# Side-chain changes in an antibody Fv designed against a bacterial transcriptional regulator

The surface covered by the binder was a largely helical patch on a bacterial transcriptional regulator, where aromatic and aliphatic side chains lay among polar and charged ones. The binder was an antibody Fv. All structures and outcomes described here came from computational prediction, and none was measured.

Target sequence: MPVRNNLIGLLEKKGKSLYWLAQETGISYPTLHKISKNETDSIKFSILELICKVLECRLEEFLEIKE

Starting design: VH: QVQLVQSGAEVKKPGSSVKVSCKASGYTEDYELHHWVRQAPGQGLEWMGVIFIEFGDTDYNQRFKGRVTITADESTSTAYMELSSLRSEDTAVYYCARIDLRLLTSDYWGQGTLVTVSS VL: DIVMTQTPLSLSVTPGQPASISCRSSRSLENYLGDSLLHWYLQKPGQSPQLLIYKASNRYIGVPDRFSGSGSGTDFTLKISRVEAEDVGVYYCSQSPGGILTFGQGTKLEIK

This is the structural model for those sequences.
């Protein structure tokens, strides 16, 4: 997996659930579930911005390239 | 046409456990979230927890201090709520409710299950 | 931890007259996109709760148009333009931000 996200890790640091994130962002729960399992090969820029702003994190805290 | 049918009323002794079922039937969506909510006699509504049936993800009201466990069987569209170490204060009607992902709230409720905890 | 406060807790109304119920939250109920995650339910005597209004102002399907919701932020109102006998019961506001569902104390509506 060359690119993966740290959504679950960021949620744990905040003490928040995927359900909270779905409610807060308006992103559907199934979409957030797929992202959290790294089961997507793309993420819209609008979704990236929304997640990072709501979680108050930098993009590099959310996404990373694995070797 | 969506229906949530709960298991029948139960009478329990203090210290025992109860497991209430909630079966969804009729038109159901591919992804289902169910809340569990209880109502003690003469009181308001108290949220207990939620389960995402397809994935098994749960979240709980910490007031219950780990006494509540919510599970699901996706193949039968059935959710279960188990409350352990029962006390007389747990006497209540227990409801399940389906969350509509578009409305972001519950549009269908089960009929309620009375659980009476007495000596 | 959001506290939901309803007023009044009890309401006695002559049939055909209007009724108004307020719900106040300790924090804003708007999500990041500006949707108000505040909902109204009616629990008729002996029945399960039923959804009336979702996201502050949207009438659920089948709910009569005499019911309306308004408000944003922390202050919300449910109005019934003309109360009918079938409207008796307990009205609850509820919220879902924060990942837990909380309810107001309820407002009992009775017919004079």
């Amino acid at each position: 997996m060359p690119v993966r996200n740290n959504l679950i890790g960021l949620l744990e640091k905040k003490g928040k659930s995927l359900y909270w994130l779905a409610q807060e962002t308006g992103i559907s729960y199934p979409t957030l579930h797929k992202i959290s399992k790294n089961e997507t090969d793309s993420i819209k820029f609008s979704i990236l911005e929304l997640i990072c702003k709501v979680l108050e994190c930098r993009l590099e805290e959310f996404l990373e390239i694995k070797e | 046409q969506v229906q949530l049918v709960q298991s029948g009323a139960e009478v329990k002794k203090p210290g025992s456990s109860v497991k209430v079922s909630c079966k969804a039937s009729g038109y159901t969506e591919d992804y289902e979230l169910h809340h569990w909510v209880r109502q003690a006699p003469g009181q308001g509504l108290e949220w207990m927890g939620v389960i995402f049936i397809e994935f098994g993800d749960t979240d709980y009201n910490q007031r219950f201090k780990g006494r509540v466990t919510i599970t699901a069987d996706e193949s039968t569209s059935t959710a279960y709520m188990e409350l352990s170490s029962l006390r007389s204060e747990d006497t209540a009607v227990y409801y399940c409710a389906r969350i509509d992902l578009r409305l972001l709230t519950s549009d269908y409720w089960g009929q309620g299950t009375l659980v009476t905890v007495s000596s | 931890d959001i506290v939901m406060t309803q007023t009044p807790l009890s309401l006695s109304v002559t049939p055909g007259q209007p009724a108004s119920i307020s719900c106040r939250s300790s924090r804003s109920l708007e999500n990041y996109l500006g949707d108000s995650l505040l909902h109204w339910y009616l629990q008729k005597p002996g029945q399960s709760p039923q959804l009336l209004i979702y996201k502050a102002s949207n009438r659920y399907i089948g709910v009569p148009d005499r019911f309306s919701g308004s408000g944003s932020g922390t202050d919300f109102t449910l109005k019934i333009s003309r109360v009918e006998a079938e409207d008796v019961g307990v009205y609850y506001c509820s919220q879902s931000p924060g990942g837990i569902l909380t309810f107001g104390q309820g407002t009992k509506l009775e017919i004079k």

Residues were numbered sequentially along each chain, not by an antibody convention. At the start, the heavy-chain complementarity-determining regions (CDRs) covered target Y19, Q23, Y29, P30 and H33, while the light-chain CDRs met target Q23, E24, T25, L50, K53 and V54. Each trial was made on, and compared with, the best design so far, called the parent.

## CDR-H1 and the light-chain loops

Trial 1 changed Y to F at position 31 of the heavy chain, in CDR-H1, where the tyrosine rested against target P30. The mutation was predicted to be neutral, and the parent was retained. The phenylalanine had no lasting contact, although heavy-chain D57 gained packing against target Y29 and heavy-chain D59 a hydrogen bond to target S17. The tyrosine hydroxyl appeared dispensable.

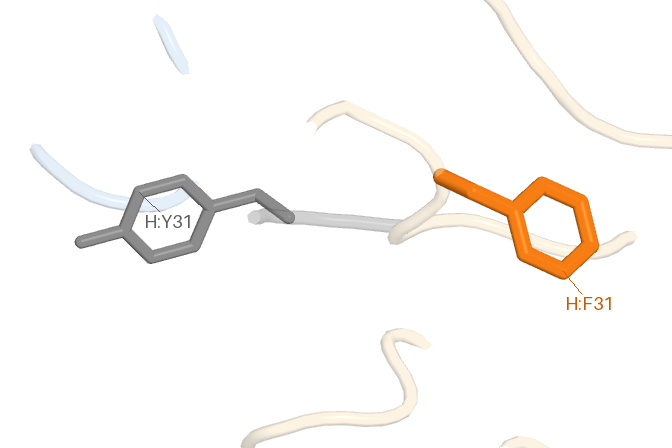
Heavy-chain Y to F at position 31, with the old binder laid onto the new pose and no target residue near enough to draw; close-ups show old side chains in gray, new ones in orange and target residues in blue. Throughout, dashed lines are the polar contacts of just the one model drawn; the text counts only contacts that most of the models share.

Trial 2 replaced Y with A at position 32 of the light chain, in CDR-L1. The tyrosine lay against target E24, L50, K53 and V54, and its backbone hydrogen-bonded to the backbone and side chain of E24. The variant came out ahead in the prediction and became the parent. Alanine kept only the bond between backbones. Elsewhere, light-chain R27 formed a salt bridge with target E24, heavy-chain V50 met target Y19 and heavy-chain D59 bonded to target S17, while light-chain L33 left target T25. Removing the bulky ring may have let the Fv settle more favorably.

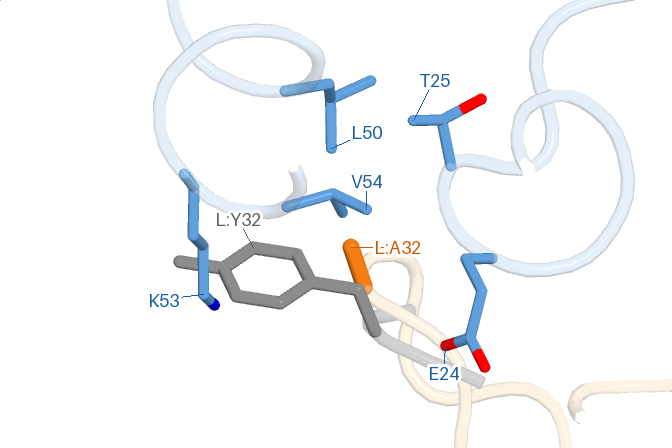
Light-chain Y to A at position 32, with target E24, T25, L50, K53 and V54.

Trial 3 changed G to L at position 98 of the light chain, a CDR-L3 site that grazed target K16, W20 and E24. The predicted effect was negative, so glycine stayed. Leucine found no stable partner, and a bulky nonpolar group was probably ill suited to this partly charged edge.

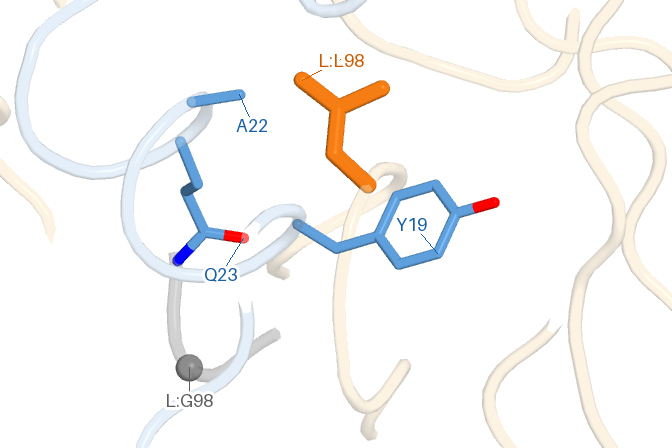
Light-chain G to L at position 98, with the old binder laid onto the new pose and target Y19, A22 and Q23 drawn.

Trial 4 applied Y to F at position 31 of the heavy chain to the parent carrying light-chain A32, in which the tyrosine still touched target P30. The two designs were about level by the score, and tyrosine remained. This time phenylalanine preserved the contact, suggesting that the ring sufficed for packing against proline.

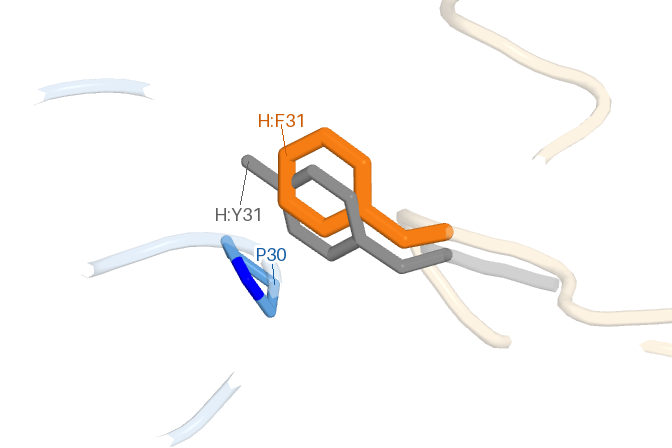
Heavy-chain Y to F at position 31, beside target P30.

Trial 5 changed L to I at position 33 of the light chain, where the CDR-L1 leucine contacted target G26 and L50. Isoleucine was superior by the score and was carried forward. It touched the same residues, so the contacts did not explain the gain. Its branching nearer the backbone may have given a better fit.

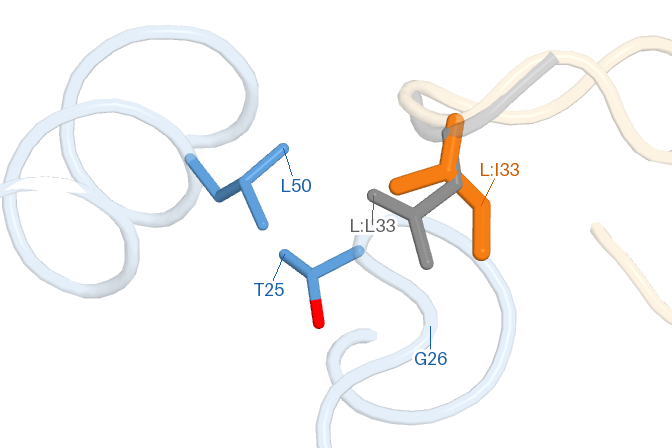
Light-chain L to I at position 33, with target T25, G26 and L50.

## CDR-L3 and CDR-H3

In trial 6, the mutation was G to D at position 98 of the light chain, where glycine only brushed target K16, W20 and E24. The predicted effect was negligible, and the parent stood. Aspartate formed a salt bridge with target K16, the light-chain A32 backbone gained a hydrogen bond to target E24, and light-chain I33 shifted from target G26 to T25. The charge pair may have repaid little more than the cost of displacing water.

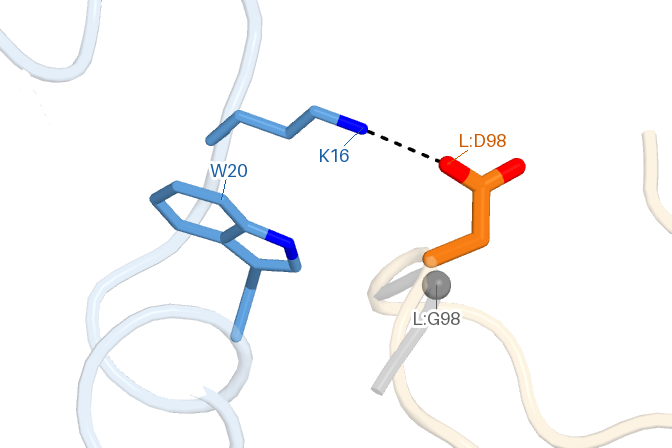
Light-chain G to D at position 98, with target K16 and W20.

Trial 7 changed L to S at position 104 of the heavy chain, in CDR-H3, where leucine leaned on target Q23. The variant came out about even in the prediction and was not adopted. Serine scarcely reached Q23, which implied that the leucine's packing contributed little.

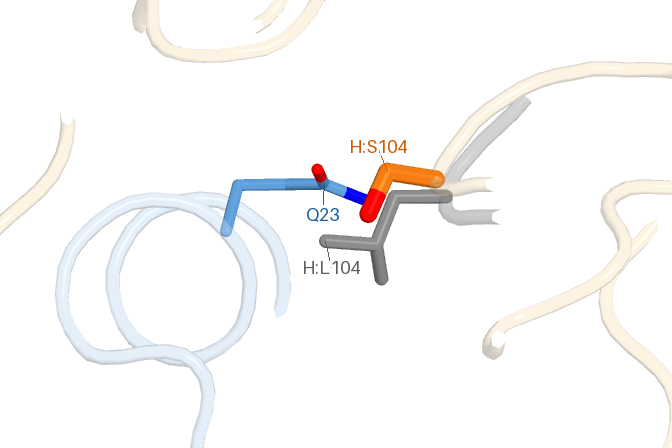
Heavy-chain L to S at position 104, beside target Q23.

Trial 8 combined L to F at position 101 of the heavy chain with S to T at position 96 and G to D at position 98 of the light chain. The leucine had touched target P30, the serine had hydrogen-bonded to target Q23, and the glycine had skimmed target K16, W20 and E24. Together the mutations were predicted to be beneficial, and all three entered the parent.

Heavy-chain F101 lay across target S28 and P30. Light-chain T96 kept the bond to target Q23 and added packing, whereas light-chain D98 only grazed target K16 and W20. The heavy-chain L104 backbone bonded to target Q23, light-chain A32 gained packing and a backbone hydrogen bond with target E24, and light-chain I33 lost target G26. The added ring and methyl group may have filled space, but no single mutation could be credited.

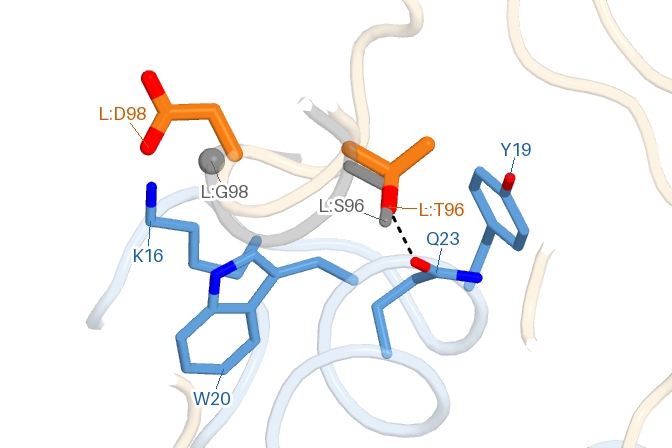
Light-chain S to T at position 96 and G to D at position 98, with target K16, Y19, W20 and Q23.

## The heavy-chain face over target S28 to H33

Trial 9 changed F to T at position 55 of the heavy chain, whose CDR-H2 ring sat against target H33. Neither design was clearly superior by the score, so phenylalanine was kept. Threonine also reached H33, indicating that this contact probably did not require an aromatic ring.

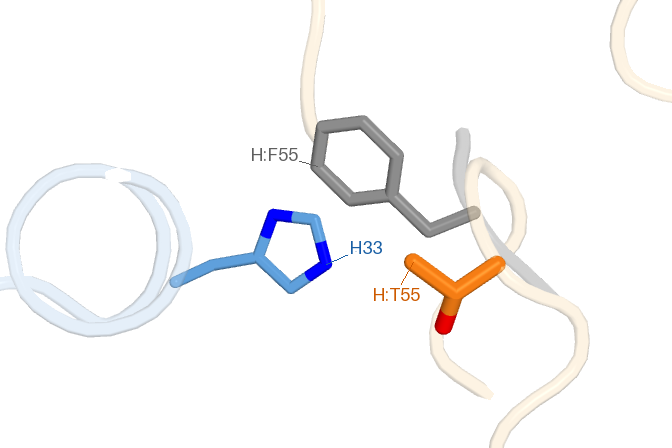
Heavy-chain F to T at position 55, beside target H33.

Trial 10 introduced F to M at position 101 of the heavy chain, where the ring covered target S28 and P30. This was predicted to be neutral and left the parent unchanged. Methionine contacted target A22 instead, and heavy-chain D57 gained packing against target Y29. A flexible hydrophobic side chain apparently found a comparable resting place.

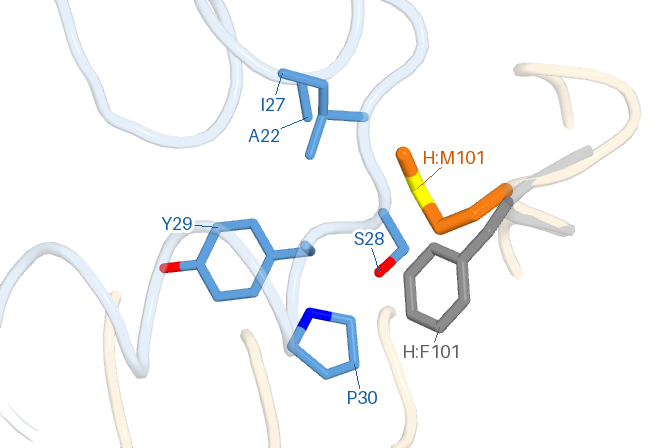
Heavy-chain F to M at position 101, with target A22, I27, S28, Y29 and P30.

Trial 11 changed D to E at position 57 of the heavy chain, a CDR-H2 residue hydrogen-bonded to target Y29 and H33. The prediction placed the variant roughly level with the parent, which was retained. Glutamate bonded only to Y29, so the link to H33 seemed inessential.

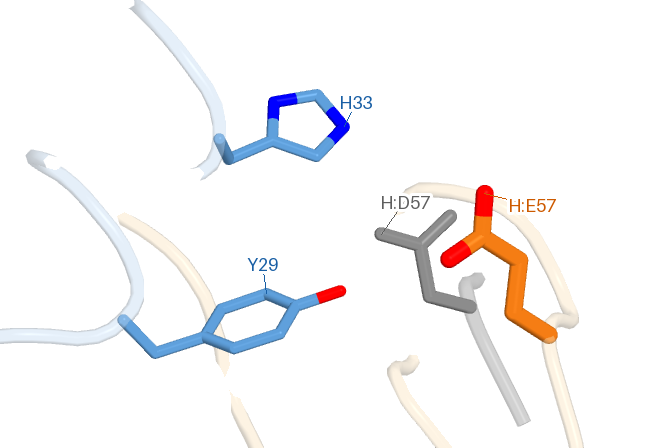
Heavy-chain D to E at position 57, with target Y29 and H33.

## Both chains around target Y19 to Y29

Trial 12 changed I to L at position 33 of the light chain, where isoleucine now contacted target T25 and L50. The reversion came out behind in the prediction and was discarded. Leucine retained both partners, and heavy-chain D57 gained packing against target Y29. As in trial 5, the contacts offered no explanation, leaving side-chain shape as a plausible one.

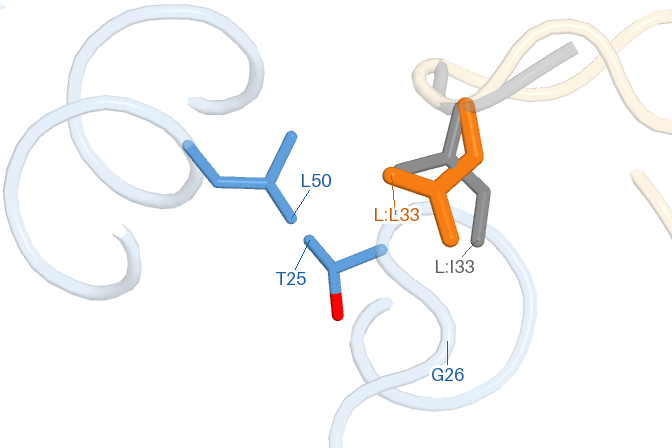
Light-chain I to L at position 33, with target T25, G26 and L50.

Trial 13 made three heavy-chain mutations: L to F at position 33, F to P at position 52 and L to R at position 104. The first two sites, in CDR-H1 and CDR-H2, had touched target Y29, and the third had engaged target Q23 through packing and a backbone hydrogen bond. The set was predicted to be deleterious, and none was kept.

Heavy-chain F33 met target Y19 and Y29, and heavy-chain P52 and F55 also touched Y29. Heavy-chain R104 bonded to the backbone of target A22 and lay along target Q23 and G26. However, its own backbone no longer bonded to Q23, and light-chain T96 lost both its bond and its packing there. Disruption around this glutamine, or loop strain from proline, may have been responsible, but the mutations were not tested separately.

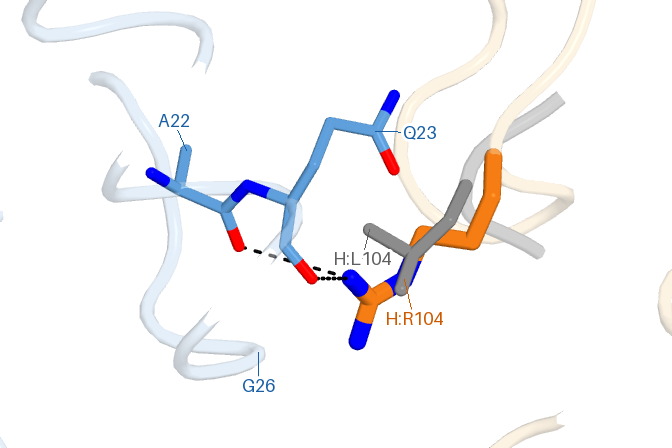
Heavy-chain L to R at position 104, with target A22, Q23 and G26.

Trial 14 changed I to T at position 33 of the light chain, where isoleucine spanned target T25 and L50. Threonine was inferior by the score, and isoleucine stayed. Only the L50 contact survived. Since both side chains branch at the beta carbon, branching alone seemed insufficient without isoleucine's nonpolar bulk.

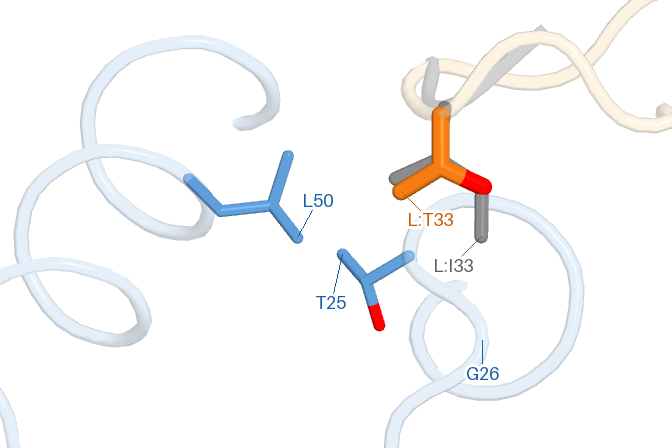
Light-chain I to T at position 33, with target T25, G26 and L50.

Trial 15 changed P to V at position 97 of the light chain, where the CDR-L3 proline had no persistent target contact. The predicted effect was positive, and valine was adopted. It lightly brushed target W20, Q23 and E24, while neighboring light-chain T96 gained a backbone hydrogen bond to Q23 and lost its packing there. Lifting the proline's constraint may have let the loop present its backbone more favorably.

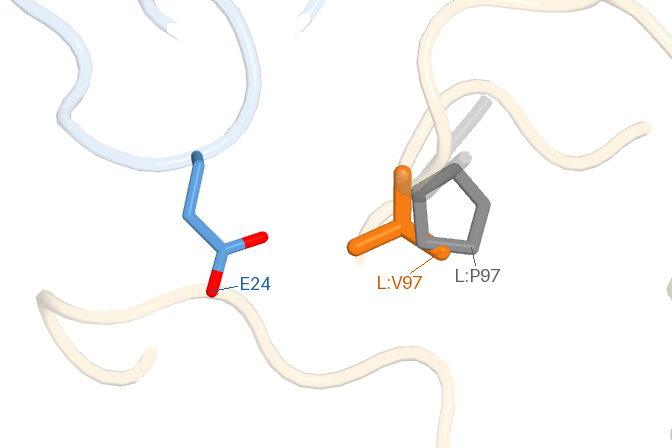
Light-chain P to V at position 97, beside target E24.

## The interface as a whole

The best design was that of trial 15, which came out far ahead of the start in the prediction and had a confidently modelled interface. It carried heavy-chain F101 and light-chain A32, I33, T96, V97 and D98.

Final design: VH: QVQLVQSGAEVKKPGSSVKVSCKASGYTEDYELHHWVRQAPGQGLEWMGVIFIEFGDTDYNQRFKGRVTITADESTSTAYMELSSLRSEDTAVYYCARIDFRLLTSDYWGQGTLVTVSS VL: DIVMTQTPLSLSVTPGQPASISCRSSRSLENAIGDSLLHWYLQKPGQSPQLLIYKASNRYIGVPDRFSGSGSGTDFTLKISRVEAEDVGVYYCSQTVDGILTFGQGTKLEIK

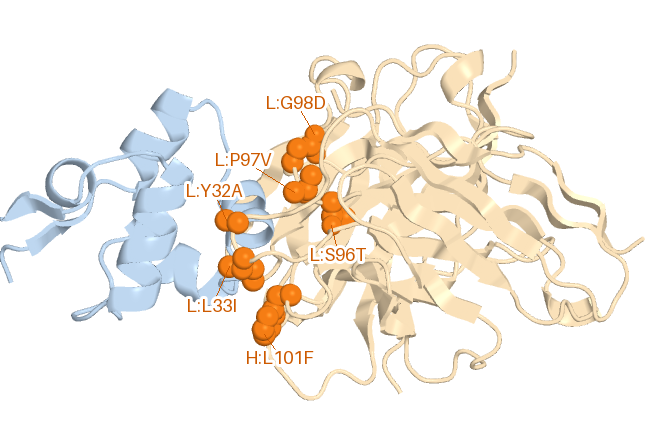
The whole final complex, with the target in pale blue, the binder in pale orange and side chains differing from the start as orange spheres.

The predictions favored a binder that surrounded target Q23 and E24 with hydrogen bonds, many involving backbone atoms. These came from light-chain N31, A32 and T96 and heavy-chain L104, with light-chain L37 packed alongside. In the light chain, small alanine was preferred to tyrosine at position 32, nonpolar beta-branched isoleucine at position 33 against target T25 and L50, and valine to proline at position 97.

On the heavy-chain side, the favored design set hydrophobic L33, F52 and I99 against the patch formed by target Y19, Y29 and P30, with heavy-chain H35 and D57 hydrogen-bonding to the tyrosines. Several heavy-chain sites were permissive, accepting Y or F at position 31, F or T at 55, either acid at 57, F or M at 101, and L or S at 104. The predictions disfavored leucine or threonine at light-chain position 33, leucine at light-chain position 98, and the combination of heavy-chain F33, P52 and R104, which added contacts elsewhere but gave up hydrogen bonds to target Q23.